# Mutating a nanobody against an ABM domain-containing protein

The surface that this nanobody covered on its target, an ABM domain-containing protein, was built from helices and their adjoining loops. It combined hydrophobic leucines with polar threonines and several charged side chains. All structures and changes in binding described here came from prediction, with none measured at the bench.

Target sequence: MFFFTDLLINYFFVNYFCMVITTLESIVKEKKWKTLQGAYRNLAKTSKNRPSESFLIQSLDNPSLWRIISIWKDMETLQKVRESGKTPTGILIFREAGAEPTLTIFDVKGIL

Starting nanobody: EVQLVESGGGLVQAGGSLRLSCVASGISDDMERAAWYRQPPGNERDWVATISDDLPYYADSVKGRFTVSRDNAKNTLYLQMNSLEPEDTATYYCWDLERDIWGQGTLVTVSS

In silico complex, binder last:
Amino acid sequence: MFFFTDLLINYFFVNYFCMVITTLESIVKEKKWKTLQGAYRNLAKTSKNRPSESFLIQSLDNPSLWRIISIWKDMETLQKVRESGKTPTGILIFREAGAEPTLTIFDVKGIL
Amino acid sequence: EVQLVESGGGLVQAGGSLRLSCVASGISDDMERAAWYRQPPGNERDWVATISDDLPYYADSVKGRFTVSRDNAKNTLYLQMNSLEPEDTATYYCWDLERDIWGQGTLVTVSS
Repeated sequence: MFFFTDLLINYFFVNYFCMVITTLESIVKEKKWKTLQGAYRNLAKTSKNRPSESFLIQSLDNPSLWRIISIWKDMETLQKVRESGKTPTGILIFREAGAEPTLTIFDVKGIL
Repeated sequence: EVQLVESGGGLVQAGGSLRLSCVASGISDDMERAAWYRQPPGNERDWVATISDDLPYYADSVKGRFTVSRDNAKNTLYLQMNSLEPEDTATYYCWDLERDIWGQGTLVTVSS
């Protein structure tokens, strides 16, 4: 039965299809791994336009490879950060650790 | 050219107070996000406090003892440090997060 759930289903579809995922990635020198983790913890608190979820991850196959994965509720929220003219928080986090990250942006095409 | 200059450091007895200043020159906009970090002797830089759109954020170790503030008319960031402890001994740096620039640091020494 989907009559009551039409609005609820439409609400879920809008939220899921609007999501955008960003990846900031860099090699980080081992002596800076603690610095990177501290910067992530400290700077995320201060950001106005935050992602819905954020992850700092380290590659198991190449431990010097680090990423910040961010889930944004919609492109508008991400564009506010990108169009601000200010250095995004994720980039500042990597730069504190002496790294310059590469940004990749993904549209979400499916969720299980 | 934007420059940040810290001042107000010095030698103080445990339980004392100091007020640090960070004067920004060559800026055309306010310091919307600005921070204090400190580097204890022989250690990495640690986050102390951030001010973002007049909202202050503090590391647990300084909450209730330190107050961050700014005067946009003077392009100055302040750190009021009360109830100083020997563990607060460090070089204190200011950081303009949006422009990603650091000051040169000012030394604070807290003696027993």

Numbering runs sequentially along each chain, without an antibody scheme. Target residues are always labelled as such, and the rest belong to the binder.

In the starting model, CDR1 paired E32 with target K86 and hydrogen-bonded through R33 to target T46 and T89. CDR2 gathered around target T46 and K48, while CDR3 covered target L43 and L92 and reached target K86 and R95. Each variant was made from the running best and compared with it, and its mutations were kept only if it ranked better.

## L97T/D100N

The CDR3 pair L97T/D100N was predicted to impair binding. L97 had rested against target L92, and D100 had formed a salt bridge with target R95. The variant could not be placed reliably, so the loss of hydrophobic surface and negative charge was only a plausible cause.

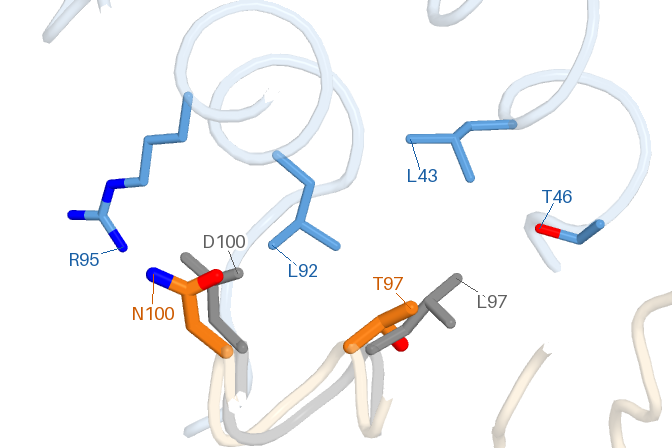
L97T/D100N overlaid on the earlier pose near target L43, T46, L92 and R95, with old side chains gray, new ones orange and target residues blue. Dashes in these pictures mark polar contacts in a single prediction; the text follows the consensus of the predictions, so the two can differ.

## R33V/E98D/D100E

Computed binding went down with R33V/E98D/D100E. No dependable pose emerged, but valine could not have supplied the hydrogen bonds from the R33 side chain to target T46 and T89. The two CDR3 mutations kept their charge while altering their reach, and their share was unclear.

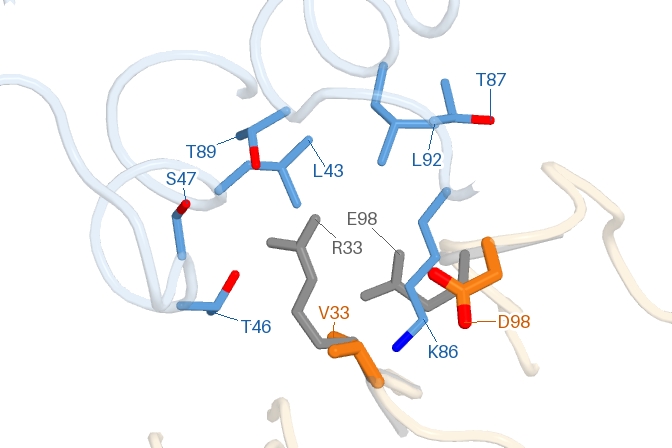
R33V/E98D overlaid on the earlier pose near target T46, K86, T87 and T89.

## L55T/E98D

L55T/E98D ranked far better and became the running best. E98 had simply leaned on target K86. The shorter D98 kept that contact and added a salt bridge, while its backbone hydrogen-bonded to target T87, including a link between the two main chains. Position 55 in CDR2 had no lasting contact before or after, which made D98 the likelier contributor, although it was not tested alone.

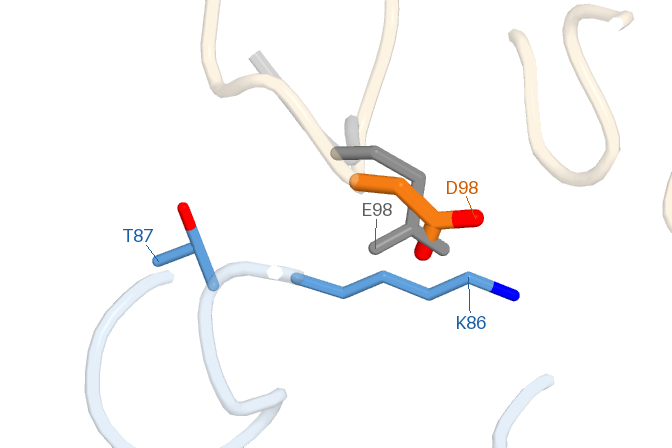
E98D with target K86 and T87.

## S28T/E32D/W95R

S28T/E32D/W95R was predicted to stabilize the complex, and all three mutations were carried forward. In CDR3, W95 had lain against target L43 and L92, whereas arginine formed a salt bridge with target E96. In CDR1, D32 preserved the bridge to target K86, and position 28 stayed off the interface. The new charge pair was the most visible explanation.

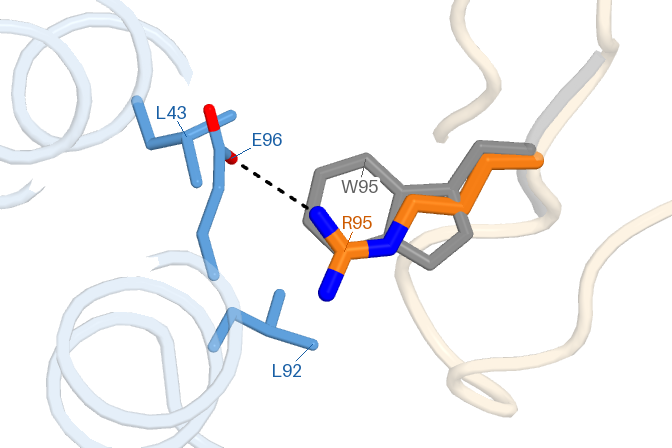
W95R with target L43, L92 and E96.

## R33L/D53A/Y57L

The variant R33L/D53A/Y57L ranked worse. L33 still touched target T46 but lost the hydrogen bonds to target T46 and T89. A53 gave up the bridge to target K48, and L57 only grazed target K45 and T46, where tyrosine had packed. S52 also lost its backbone partner at target T46, suggesting that nonpolar contact was a poor replacement for this polar network.

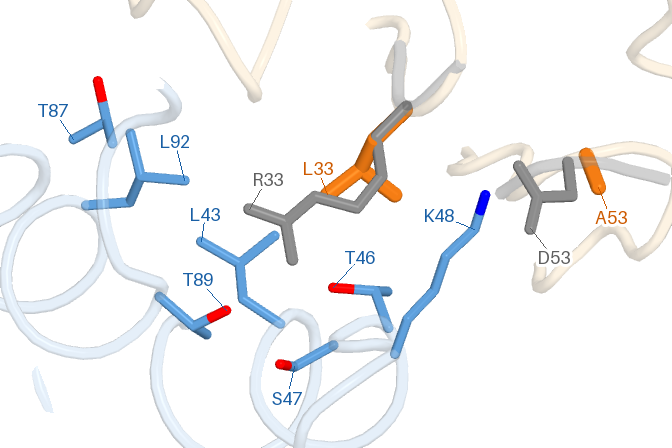
R33L/D53A with target T46, K48 and T89.

## D32L/D53E/L97G

With D32L/D53E/L97G, computed binding fell sharply. The pose was too uncertain to read. Leucine could not have maintained the D32 bridge to target K86, and glycine removed the side chain covering target L43 and L92. Either loss might have mattered, as might the longer acid at 53.

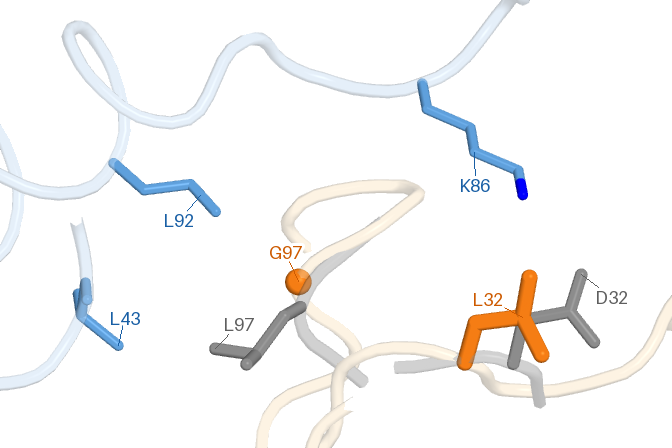
L97G/D32L with target L43, K86 and L92.

## R99Y/D100Q

R99Y/D100Q was predicted to destabilize the complex greatly. Y99 gained contact with target K86, and Q100 still lay against target T87 and L92, but the neutral amide lost the salt bridge to target R95. Contacts from T50, D53 and L97 to target T46, K48 and L43, respectively, also disappeared. The added packing, and a new R33 bond to target T87, apparently could not compensate.

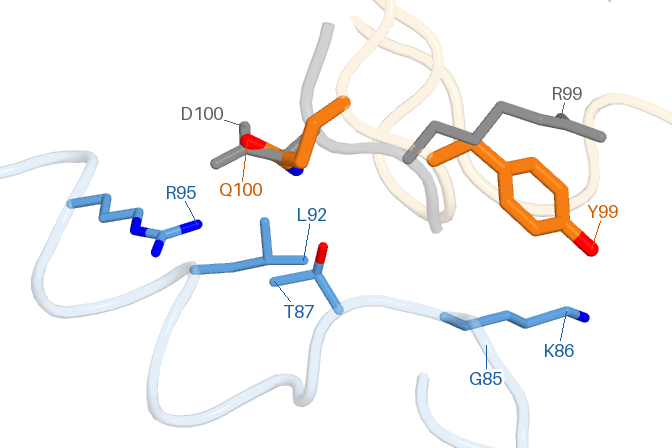
D100Q/R99Y with target K86, T87, L92 and R95.

## D53G/R95W

D53G/R95W ranked far worse. The restored tryptophan returned to target L43 and L92 at the expense of the bridge to target E96. Glycine in CDR2 gave up the bridge to target K48, and D32 lost its own to target K86. With these charge pairs vanishing together, none could be singled out.

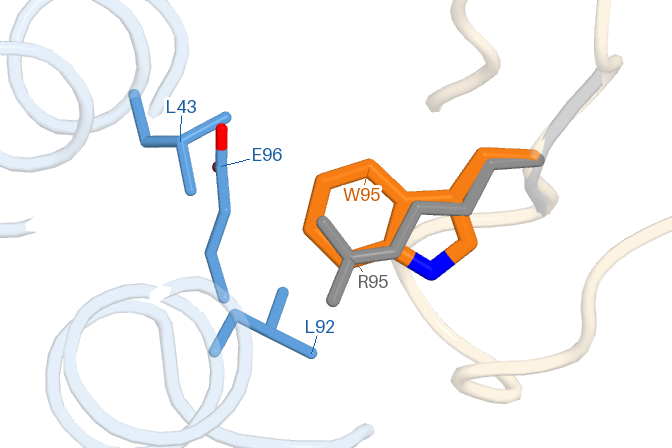
R95W with target L43, L92 and E96.

## S52A/R95W

Combining S52A with R95W lowered computed binding. Tryptophan again traded the bridge to target E96 for leucine contacts. A52 stayed against target T46 but had no hydroxyl to bond with its backbone, and T50 lost contact with that threonine. Either mutation could have contributed.

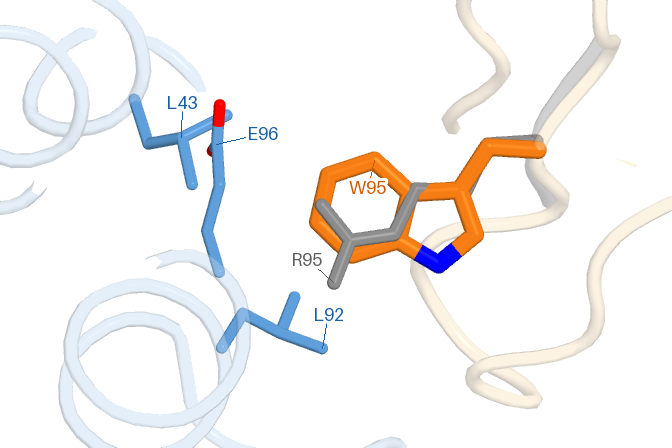
R95W beside target L43, L92 and E96.

## T50A/D53G

T50A/D53G was predicted to improve binding and became the running best. The smaller CDR2 residues only brushed target T46 and K48, and the bridges from D53 to target K48 and D32 to target K86 were lost. These losses did not explain the gain. They did show that the D53 bridge was dispensable here, casting suspicion on R95W in the earlier D53G/R95W pair.

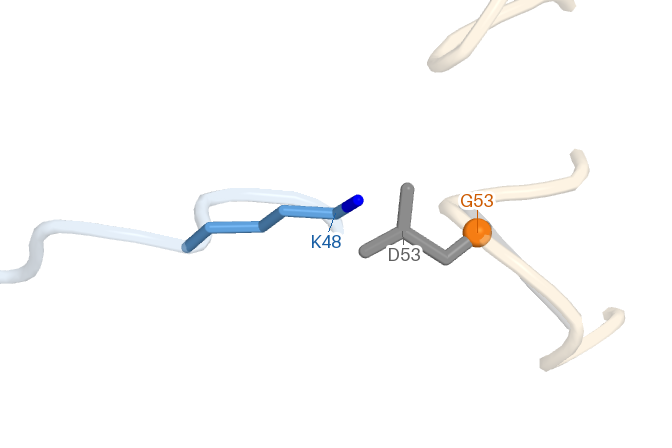
D53G with target K48.

## R95W/D100R

Computed binding dropped steeply for R95W/D100R. The running best had matched binder R95 to target E96 and binder D100 to target R95. The mutations removed both matches and may have set two arginines against each other, though no reliable pose was available to confirm this.

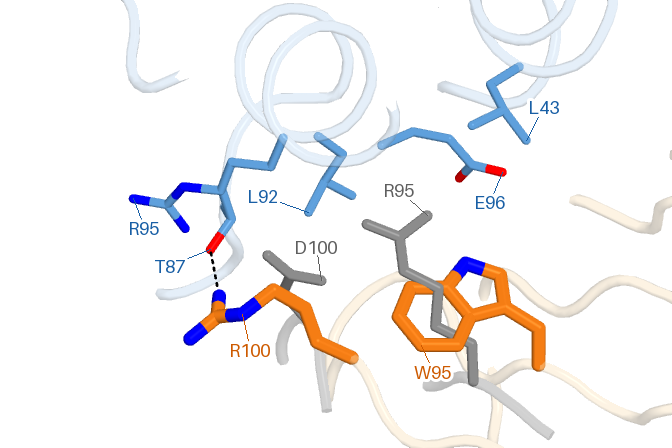
D100R/R95W with target L92, R95 and E96.

## Y57S/D98P

Y57S/D98P was predicted to impair binding severely. Y57 had covered target K45 and T46 and hydrogen-bonded to the backbone of target K45, which serine scarcely reached. P98 retained the backbone bonds to target T87 but lost the salt bridge to target K86. Those bonds, even with a new one from R33 to target T46, seemed insufficient without the ring and the charge.

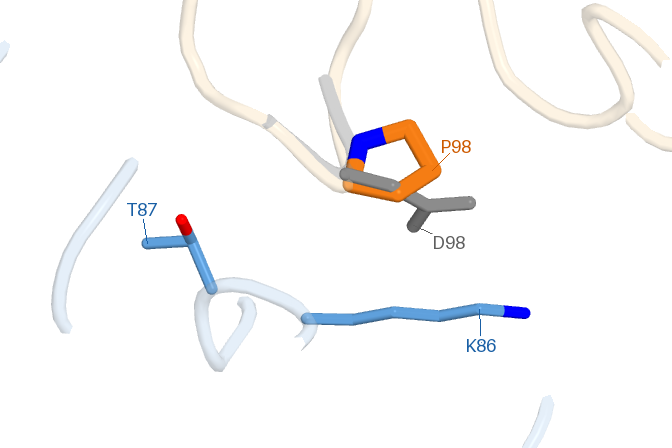
D98P with target K86 and T87.

## S52R/R99K

S52R/R99K ranked worse than the running best. R52 remained against target T46 but lacked serine's hydrogen bond to its backbone. Position 99 hardly met target T87 with either side chain, so the missing bond at 52 was the more likely cause.

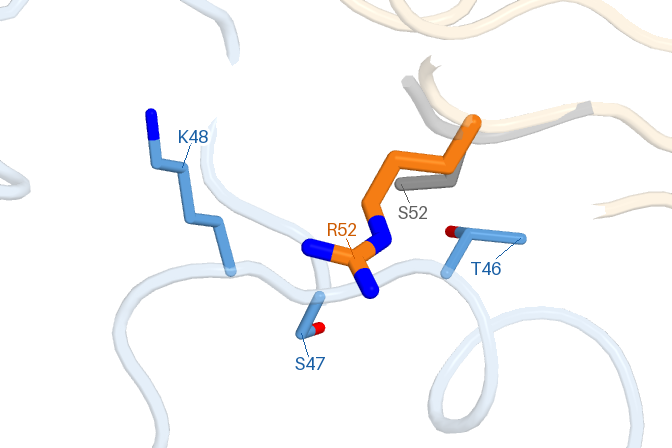
S52R with target T46, S47 and K48.

## M31F/R95W

The prediction for M31F/R95W was a less stable complex. Neither residue at 31 in CDR1 made a persistent contact, while W95 once more exchanged the bridge to target E96 for packing against target L43 and L92. This was the clearest support for arginine at 95, although an indirect effect of F31 remained possible.

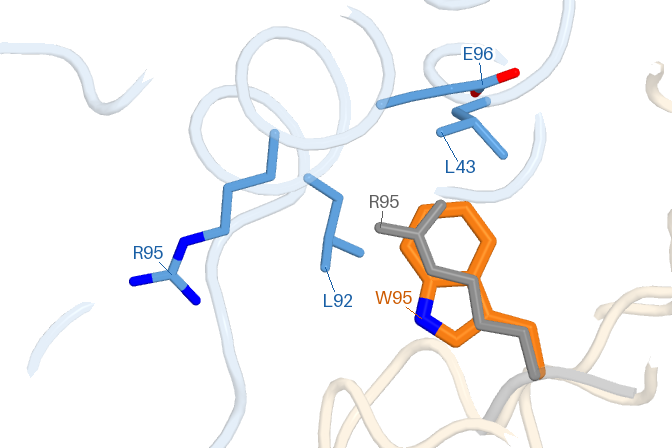
R95W with target L43, L92, R95 and E96.

## S52A/Y57F/D100G

Computed binding went far down with S52A/Y57F/D100G. A52 and F57 kept their packing but, lacking hydroxyls, lost the backbone bonds to target T46 and K45. G100 abandoned target T87, L92 and R95. Elsewhere, L97 left target L92, and salt bridges from D32 to target K48 and framework E44 to target K32 broke, suggesting a wider loosening.

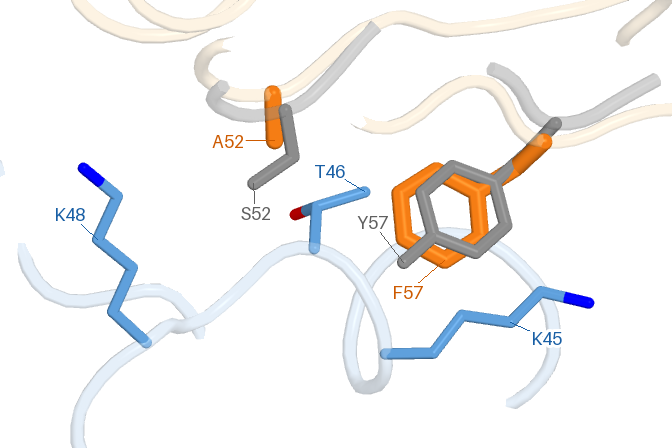
Y57F/S52A with target K45, T46 and K48.

## G53K/D98I

G53K/D98I ranked much worse. With no trustworthy pose, the explanation rested on chemistry. Isoleucine could not replace the D98 salt bridge to target K86, and lysine at 53 may have been repelled by target K48.

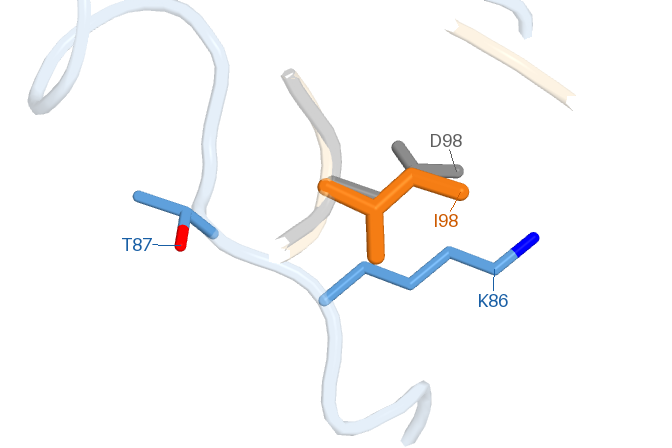
D98I overlaid on the earlier pose near target K86 and T87.

## Y57H/L97G

Y57H/L97G was predicted to destabilize the complex strongly. H57 still touched target K45 but lost the bond to its backbone and the contact with target T46, to which R33 also stopped bonding. G97 only skimmed target T87 and L92, where leucine had packed against target L43 and L92. The variant probably weakened the hold of CDR2 and CDR3 at once.

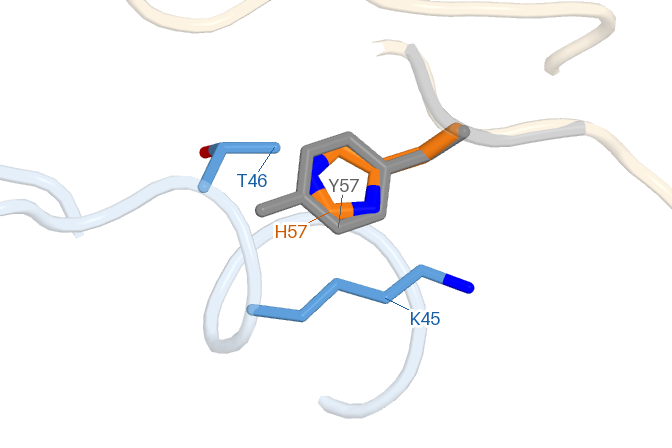
Y57H with target K45 and T46.

## S52E/L97F/D100L

A large fall in computed binding followed S52E/L97F/D100L. The variant's placement was uncertain, but it lacked both the hydroxyl that had bonded to target T46 and the acid that had paired with target R95. Whether phenylalanine alone would have fitted against target L43 and L92 remained open.

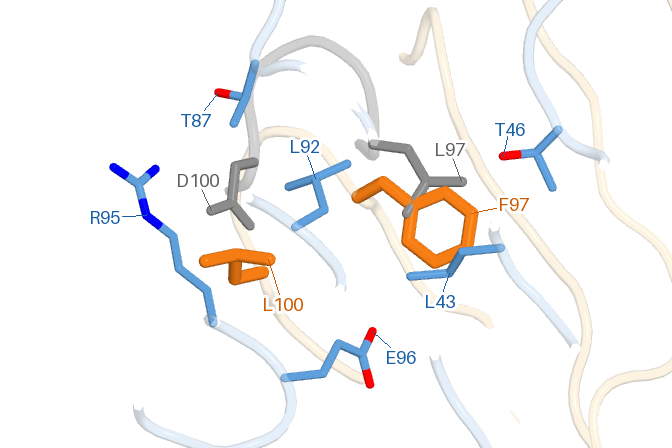
L97F/D100L overlaid on the earlier pose near target L43, L92 and R95.

## The design carrying S28T/E32D/T50A/D53G/L55T/W95R/E98D

The overall best was the design reached with T50A/D53G, which also carried L55T/E98D and S28T/E32D/W95R. It ranked far better than the start, and its interface was predicted with confidence.

Final nanobody: EVQLVESGGGLVQAGGSLRLSCVASGITDDMDRAAWYRQPPGNERDWVAAISGDTPYYADSVKGRFTVSRDNAKNTLYLQMNSLEPEDTATYYCRDLDRDIWGQGTLVTVSS

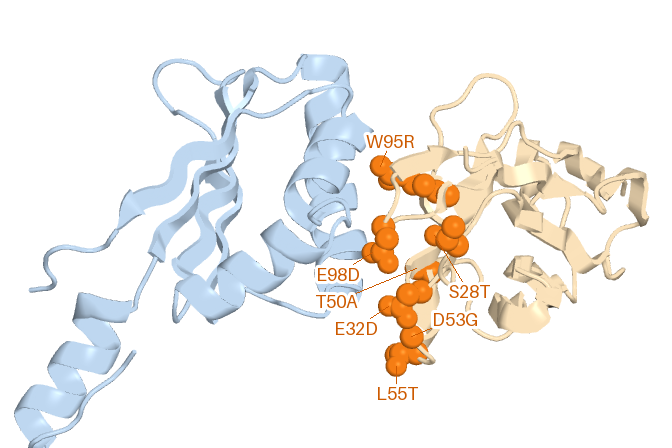
The final complex, with the target pale blue, the binder pale orange and side chains that differ from the start as orange spheres.

## What this target wanted from a binder

The predictions favored a CDR3 with complementary charges: arginine at 95 for target E96, aspartate at 98 for target K86, and aspartate at 100 for target R95. Leucine at 97 covered target L43 and L92, and the backbone at 98 bonded to target T87.

Around target K45 and T46, they favored side chains that both packed and hydrogen-bonded, namely R33, S52 and Y57. Small residues at 50 and 53 were favored as a pair, and D32 ended up bridging to target K48. Framework Y37, E44 and W47 also made contacts but were never varied.

Because mutations always came in groups, these preferences remained inferences. Taken together, the predictions argued against removing the CDR3 charges, returning to tryptophan at 95, shrinking L97, or stripping the hydrogen-bonding groups from positions 33, 52 and 57.